# Tuning a nanobody against a bacterial methylated-DNA--[protein]-cysteine S-methyltransferase

Target methyltransferase: MDSNKPFNQQCYDLLRQIPKGKVVTYADIAHRLGGKAYQAVGNAMANNPDVIIVPCHRVVNSNGAIGKYALGTEKKITLLQEEGVELDTDKGKVLNLDKQRHTFL

Starting nanobody: EVQLVESGGGLVQPGRSLTLSCAASGFISSTDAMGWYRQAPGKQRELVAAITSGVTYYADSVKGRFTISRDNAKNSIYLQMNSLRPEDTALYYCARRSWDGDPSDDVWGQGTQVTVSS

The two are predicted to dock like this:
Amino acid sequence: MDSNKPFNQQCYDLLRQIPKGKVVTYADIAHRLGGKAYQAVGNAMANNPDVIIVPCHRVVNSNGAIGKYALGTEKKITLLQEEGVELDTDKGKVLNLDKQRHTFL
Amino acid sequence: EVQLVESGGGLVQPGRSLTLSCAASGFISSTDAMGWYRQAPGKQRELVAAITSGVTYYADSVKGRFTISRDNAKNSIYLQMNSLRPEDTALYYCARRSWDGDPSDDVWGQGTQVTVSS
Repeated sequence: MDSNKPFNQQCYDLLRQIPKGKVVTYADIAHRLGGKAYQAVGNAMANNPDVIIVPCHRVVNSNGAIGKYALGTEKKITLLQEEGVELDTDKGKVLNLDKQRHTFL
Repeated sequence: EVQLVESGGGLVQPGRSLTLSCAASGFISSTDAMGWYRQAPGKQRELVAAITSGVTYYADSVKGRFTISRDNAKNSIYLQMNSLRPEDTALYYCARRSWDGDPSDDVWGQGTQVTVSS
């Protein structure tokens, strides 16, 4: 990764690698950037200028919980479902997280 | 190969309406995210509105005035722009931005100019 890029842009470049139908966790992004900056990753997601197009909705919590989203949790659920991610909508969780998880190179 | 062509721009007075069209020349899945962007002189290109099959998004500066829609039968997306203001003056682009992580798979139109002036 180009470490001269602003941190938020490094996060957004990683998001664009997540295919439709897959998710990652905030920790996956933080670890891929070589650190433990979990809060900074969360702030980057909240400040995404290209909502939907740069898929911050594909980032979930490590326990599978869908979590917060700039457009609200209901829209996050809708986006994930239309992309083919299997969810437990009553519990707000991704089903079988590891099966639906993208691995960064 | 997908190509995008915008139309519908023009010169209008403040408070008037325009409809922009974006015709695709290849297949666009109903679940592909499509967006309208705009760029005013000397400014960065900004996302104005986005649409998927079940979700729409609007930038705060246009919320309540602009409506994005999609017609899959015509392979087209639209931007209805009401209550136009001089600050809406910009070159408007439609785009299908890649979700495979490769920016070279992004598709952009050539743009259509919207000018809001007395």

The site combined a hydrophobic patch (target Val51, Ile52, Ile53 and Leu71) beside Asp50, a helix carrying Lys75, Thr78, Leu79 and Glu82, and a basic edge at Arg16 and Lys20. Numbering is sequential along each chain, not an antibody scheme, and all replacements are in the binder. Every structure and outcome here was computed, not measured.

## CDR3 and its neighbours

The first design combined p.Ser53Arg, p.Gly54Leu, p.Tyr57Asn and p.Arg97Gln. Ser53 and the Gly54 backbone had hydrogen-bonded to target Glu82, Tyr57 had covered target Val51 and Leu71, and Arg97 had formed a salt bridge with target Asp50. The set was predicted to bind far worse. No reliable pose emerged, leaving the cause unclear.

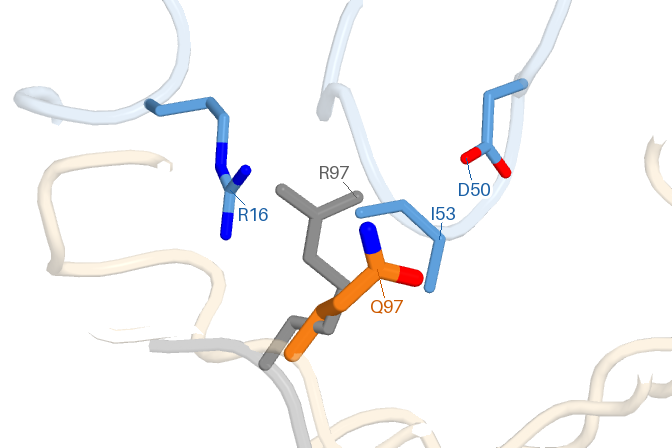
p.Arg97Gln, old side chain gray and new orange, with target Arg16, Asp50 and Ile53 in blue. In every panel, a dashed line is a polar contact in that particular model; the text counts only contacts that most of the models share.

Next came p.Ser53Ala, p.Arg97Phe and p.Ser98Gly. Ser53 had bonded to target Glu82, while Arg97 and Ser98 had both sat near target Arg16. In silico this looked like an upgrade, and it became the incumbent. Ala53 rested against target Glu82, Phe97 lay on target Ile53, and the Gly98 backbone hydrogen-bonded to Arg16. That bond and reduced charge repulsion may have outweighed losing the Asp50 salt bridge and the Glu82 bonds.

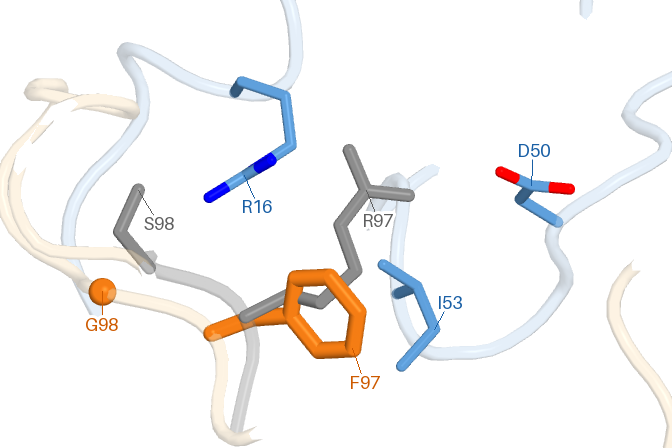
p.Arg97Phe and p.Ser98Gly with target Arg16, Asp50 and Ile53.

With p.Asp102Gly, a side chain that had only grazed target Arg16 was removed. Predicted affinity roughly matched the incumbent, which stayed. Glycine grazed Arg16 too, so the carboxylate had probably contributed little.

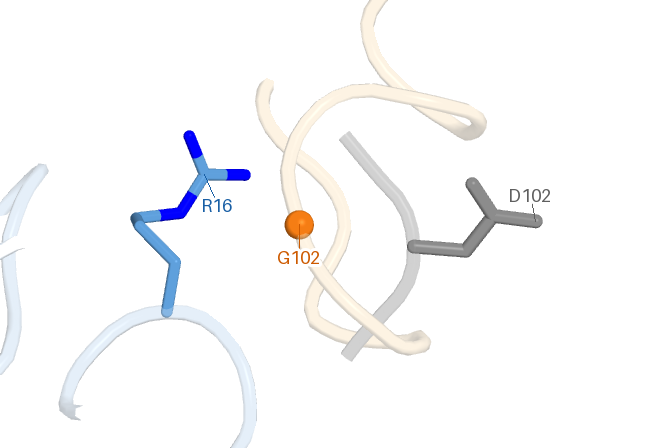
p.Asp102Gly beside target Arg16.

Another design carried p.Ala33Val, p.Phe97Tyr, p.Gly98Ser and p.Asp105Asn. Ala33 had skimmed the hydrophobic patch, Phe97 and Gly98 had held target Ile53 and Arg16, and Asp105 had lacked a steady partner. Basically, these pushed modelled binding far downward. Val33 reached target Ile52 and Tyr97 kept Ile53, but the backbone bond to Arg16 vanished, as did binder Asp32's salt bridge to target Lys20. Either loss could have mattered.

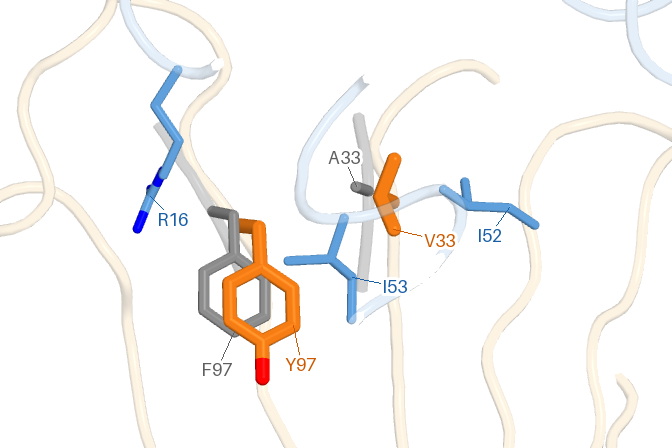
p.Phe97Tyr and p.Ala33Val with target Arg16, Ile52 and Ile53.

Then came p.Ala33Leu, p.Tyr57Met, p.Gly98Trp and p.Asp100Lys. Tyr57 had covered the hydrophobic patch and Gly98 had bonded to target Arg16, while the other two had made glancing contacts. Think of this as a large predicted downgrade. The binder found no convincing placement, possibly because of the added bulk at 33 and 98.

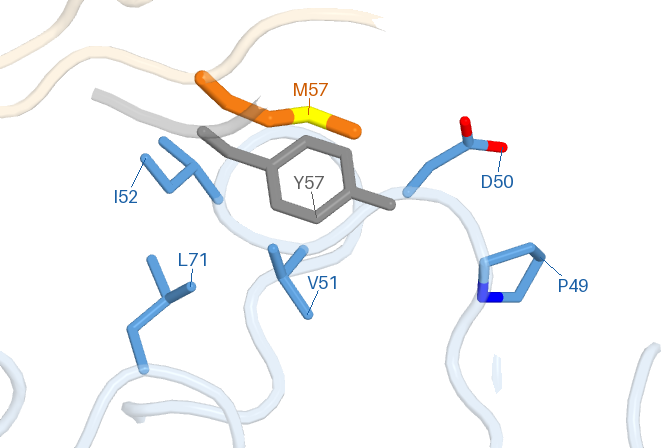
p.Tyr57Met with target Pro49, Asp50, Val51, Ile52 and Leu71.

The replacements p.Ala53Arg, p.Phe97His, p.Gly98Ser and p.Asp102Asn altered residues that had faced target Glu82, Ile53 and, for the latter two, Arg16. They were predicted to make the nanobody bind worse. Arg53 met Glu82 without a salt bridge and His97 stayed on Ile53, but Ser98 let go of Arg16 and binder Tyr37 lost its hydrogen bond to target Asp50. Those losses plausibly contributed.

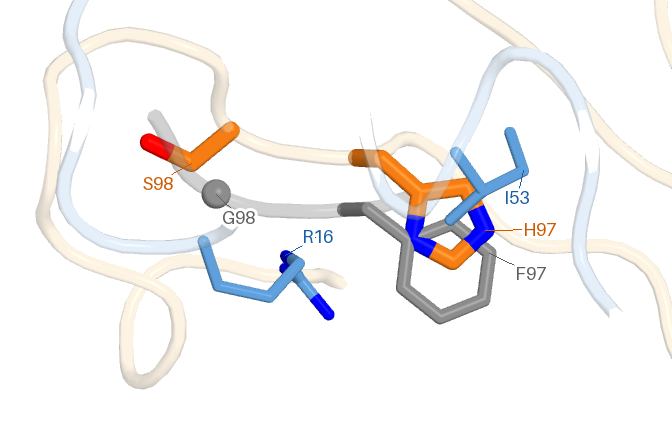
p.Phe97His and p.Gly98Ser with target Arg16 and Ile53.

## CDR2, the hydrophobic patch and the helix

The next design made p.Thr56Ile, p.Tyr57Trp and p.Phe97Leu. Thr56 had been peripheral, Tyr57 had covered target Val51, Ile52 and Leu71, and Phe97 had covered target Ile53. Checked computationally, it looked like a major downgrade. Leu97 kept Ile53, but Trp57 and binder Thr52 no longer packed against Ile52, and binder Tyr37 lost its Asp50 bond. Shape seemingly mattered more than hydrophobicity alone.

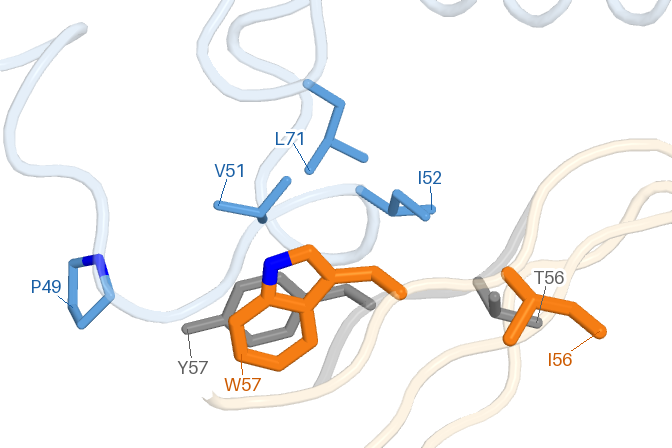
p.Tyr57Trp and p.Thr56Ile with target Pro49, Val51, Ile52 and Leu71.

On its own, p.Gly54Lys added a side chain where the incumbent had no lasting contact. Computed affinity increased, making this the new incumbent. Lys54 lay against target Thr78 and its backbone bonded to target Glu82, while binder Thr52 regained target Leu79 and Glu82. Lysine's long aliphatic stem probably helped seat the loop on the helix.

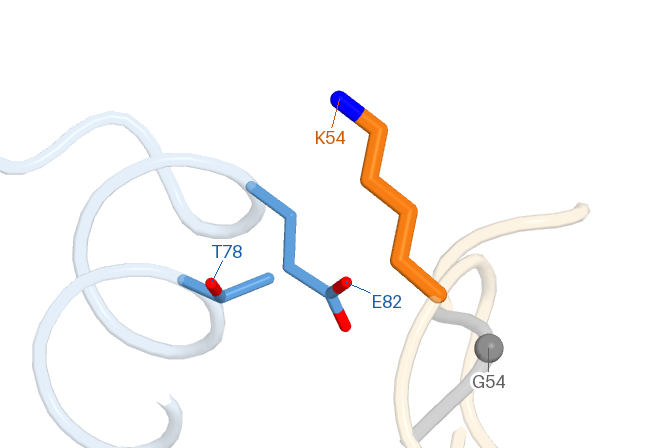
p.Gly54Lys with target Thr78 and Glu82.

## The basic edge and the surrounding loops

Binder Pro103 had rested on target Arg16 before p.Pro103Arg. The replacement pushed predicted binding sharply downward. Arg103 found no stable partner, and the binder adopted a different pose. Losing proline's rigidity or bringing a positive charge toward Arg16 could explain that.

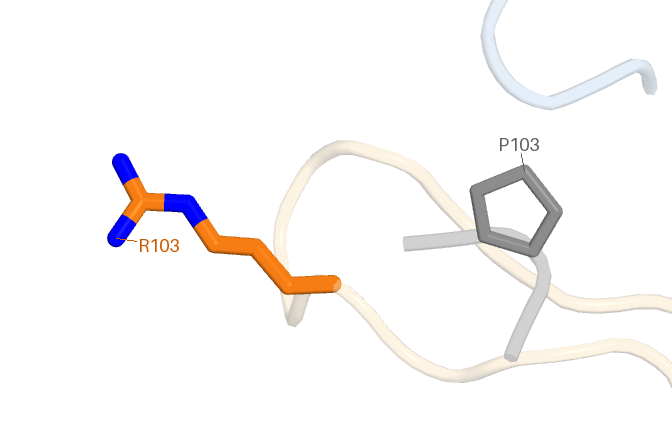
p.Pro103Arg, with the old binder laid onto the new pose and no target residue close enough to draw.

Next were p.Thr56Ser, p.Tyr57Val, p.Asp100Gln and p.Asp102Thr. Only Tyr57, on target Val51 and Leu71, had made substantial contact. This amounted to a downgrade in modelled binding. Val57 touched both residues plus target Ile52, and Thr102 gained backbone hydrogen bonding to target Arg16, so the contacts did not explain the drop.

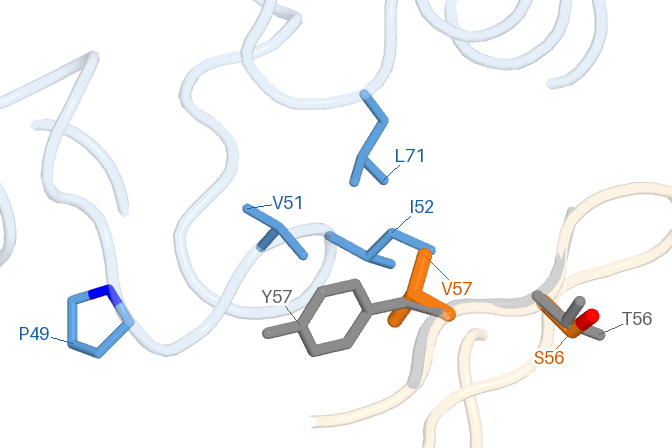
p.Tyr57Val and p.Thr56Ser with target Pro49, Val51, Ile52 and Leu71.

Another design combined p.Thr52Asn, p.Val55Leu, p.Phe97Met and p.Trp99Ile. Thr52 and Val55 had gripped the target helix, while Phe97 and Trp99 had held target Ile53 and Lys20. It was predicted to bind far worse. No dependable pose resulted, perhaps because several anchors changed together.

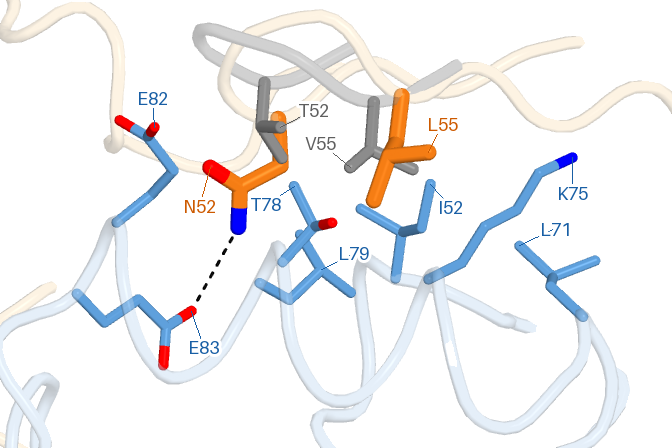
p.Val55Leu and p.Thr52Asn with target residues including Ile52, Thr78, Leu79 and Glu82.

The set p.Ser29Asp, p.Asp100Glu, p.Asp102Gly and p.Asp105Asn changed the rim. The first three positions had brushed target Lys20, Pro19 and Arg16 respectively, and Asp105 had held nothing steadily. In silico it looked like an upgrade and became the incumbent. No new contact explained this, although Asp29 near Lys20 may have added longer-range attraction.

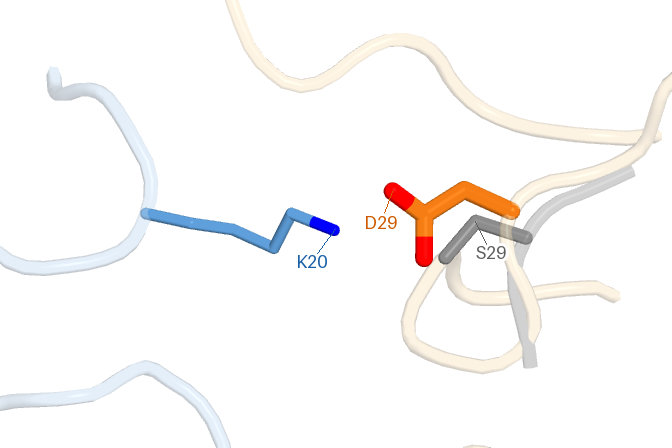
p.Ser29Asp beside target Lys20.

Then came p.Asp29Tyr, p.Thr52His, p.Ala53Arg and p.Gly102Trp. Thr52 and the Ala53 backbone had bonded to target Glu82, while Asp29 and Gly102 had skirted the basic edge. Expected affinity fell far below the incumbent's. The binder could not be placed with confidence, and since every side chain had grown, crowding was a possible cause.

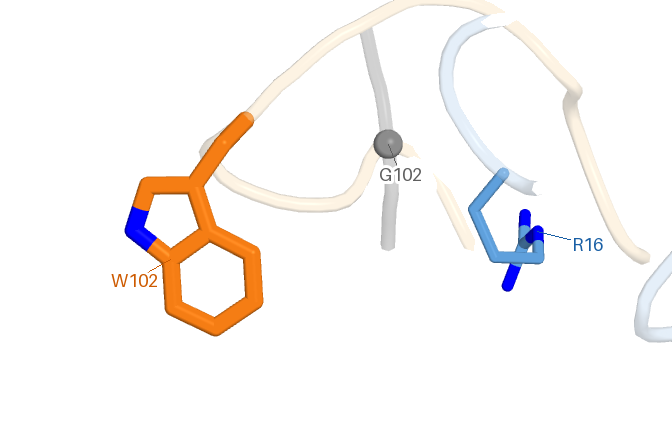
p.Gly102Trp near target Arg16, with the variant laid onto the earlier design's pose.

## Around target Glu82 and Arg16

One design joined p.Ala33Val, p.Lys54Asp, p.Phe97His and p.Gly98Ser. Ala33 had skimmed the patch, and the others had engaged target Thr78 and Glu82, Ile53, and Arg16. Together they drove computed binding far downward. Val33 and His97 contacted the patch, but Asp54 put negative charge beside Glu82 and Ser98 lost Arg16. Binder Asp32 and Tyr37 also released target Lys20 and Asp50, so the damage was probably shared.

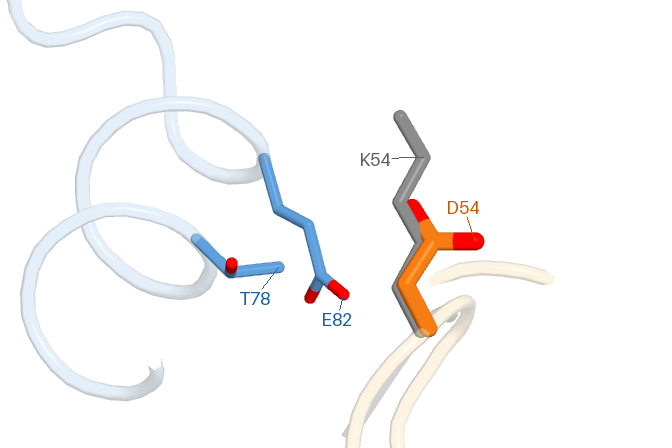
p.Lys54Asp with target Thr78 and Glu82.

The reversion p.Lys54Gly removed the side chain that had leaned on target Thr78. Think of it as a predicted downgrade. Gly54 kept the backbone bond to target Glu82, suggesting that lysine's packing or charge had mattered in its own right.

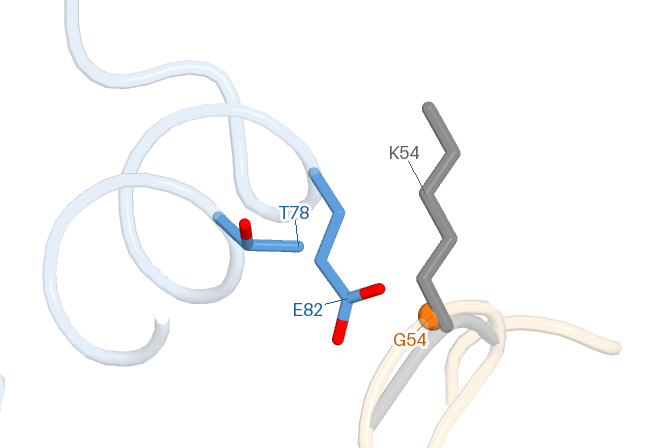
p.Lys54Gly with target Thr78 and Glu82.

Next came p.Asp32Trp, p.Ala53Tyr and p.Asp106Glu. The aspartates had formed salt bridges with target Lys20 and Arg16, and the Ala53 backbone had bonded to target Glu82. This nanobody was modelled as binding far worse. It had no trustworthy pose, though removing Lys20's charge partner was a reasonable suspect.

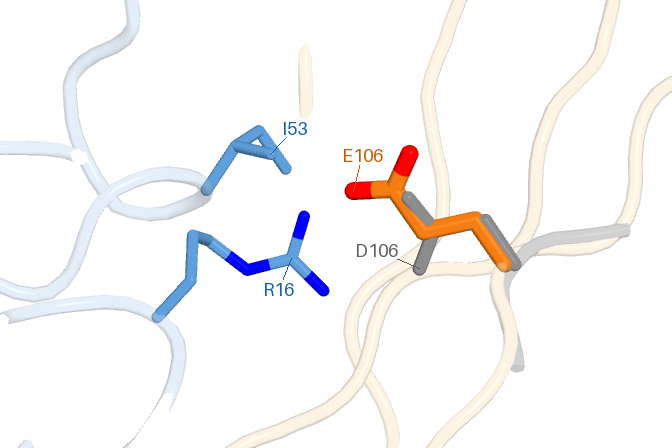
p.Asp106Glu near target Arg16 and Ile53, with the variant laid onto the earlier design's pose.

## Around target Val51 and Leu71

Tried alone, p.Tyr57Val replaced the ring that had covered target Val51 and Leu71. The computed result looked like a downgrade. Val57 kept both contacts and, along with binder Val55, reached target Ile52. Touching more residues apparently did not make up for tyrosine's broad surface or its hydroxyl.

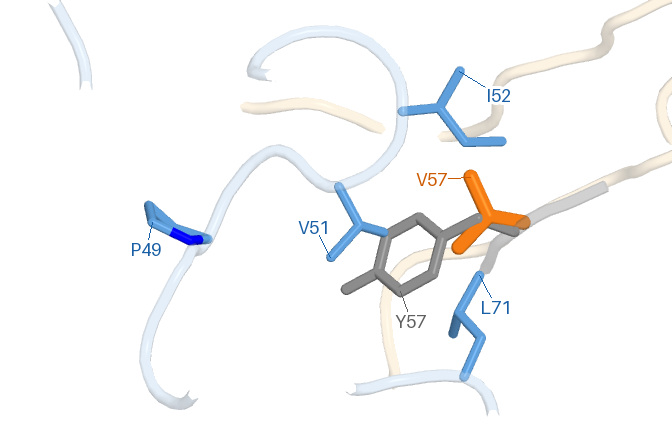
p.Tyr57Val with target Pro49, Val51, Ile52 and Leu71.

Another design carried p.Thr31Ser, p.Val55Ala and p.Tyr57Phe. Thr31 had hydrogen-bonded to target Lys20, Val55 had contacted target Thr78 and Leu79, and Tyr57 had covered the patch. Predicted affinity dropped far below the incumbent's. Ser31 and Phe57 preserved their contacts, but Ala55 lost Thr78, and binder Thr52 came away from target Ile52 and Leu79. Looser helix packing may have outweighed new contacts with target Lys75 and Glu82.

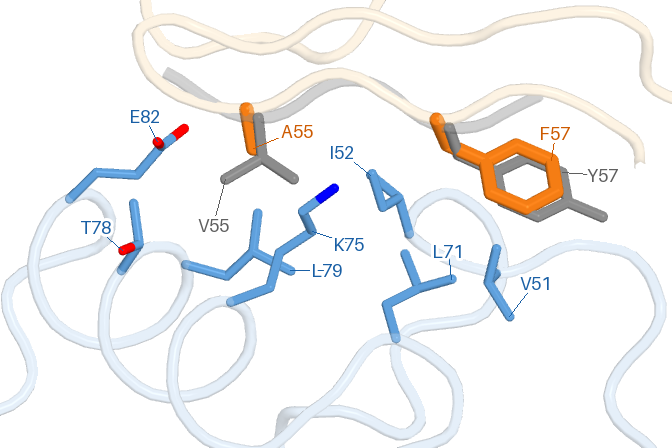
p.Val55Ala and p.Tyr57Phe with target residues including Val51, Leu71, Thr78 and Leu79.

## The whole interface

The best design carried p.Ser29Asp, p.Ser53Ala, p.Gly54Lys, p.Arg97Phe, p.Ser98Gly, p.Asp100Glu, p.Asp102Gly and p.Asp105Asn. It was predicted to bind far better than the start, with a confidently modelled interface.

Final nanobody: EVQLVESGGGLVQPGRSLTLSCAASGFIDSTDAMGWYRQAPGKQRELVAAITAKVTYYADSVKGRFTISRDNAKNSIYLQMNSLRPEDTALYYCARFGWEGGPSNDVWGQGTQVTVSS

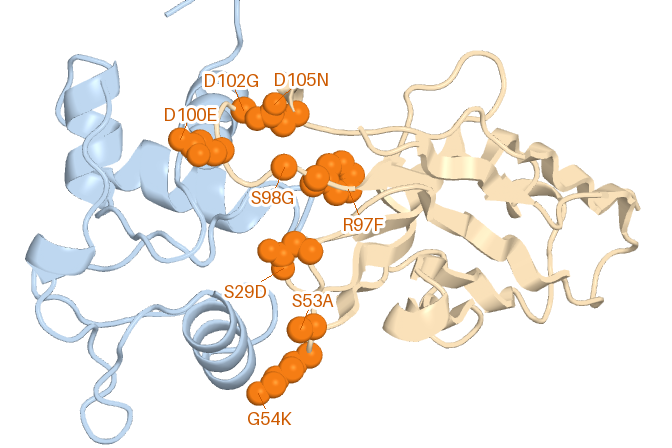
The final complex, target pale blue and binder pale orange, with side chains that differ from the start as orange spheres.

Over the target's hydrophobic patch, the predictions favored aromatic Tyr57 and Phe97, supported by framework Leu47 and by Tyr37 on target Asp50. Along the helix, they favored compact Thr52, Ala53 and Val55, plus long, positive Lys54, whose benefit was isolated in both directions. At the basic edge, they favored binder Thr31, Asp32 and Trp99 around target Lys20, and binder Asp106, Pro103 and the Gly98 backbone around target Arg16.

Single replacements argued against glycine at binder position 54, valine at 57 and arginine at 103. Less certainly, combined replacements argued against an acid at 54, any side chain at 98, and extra bulk at 33, 52 or 53.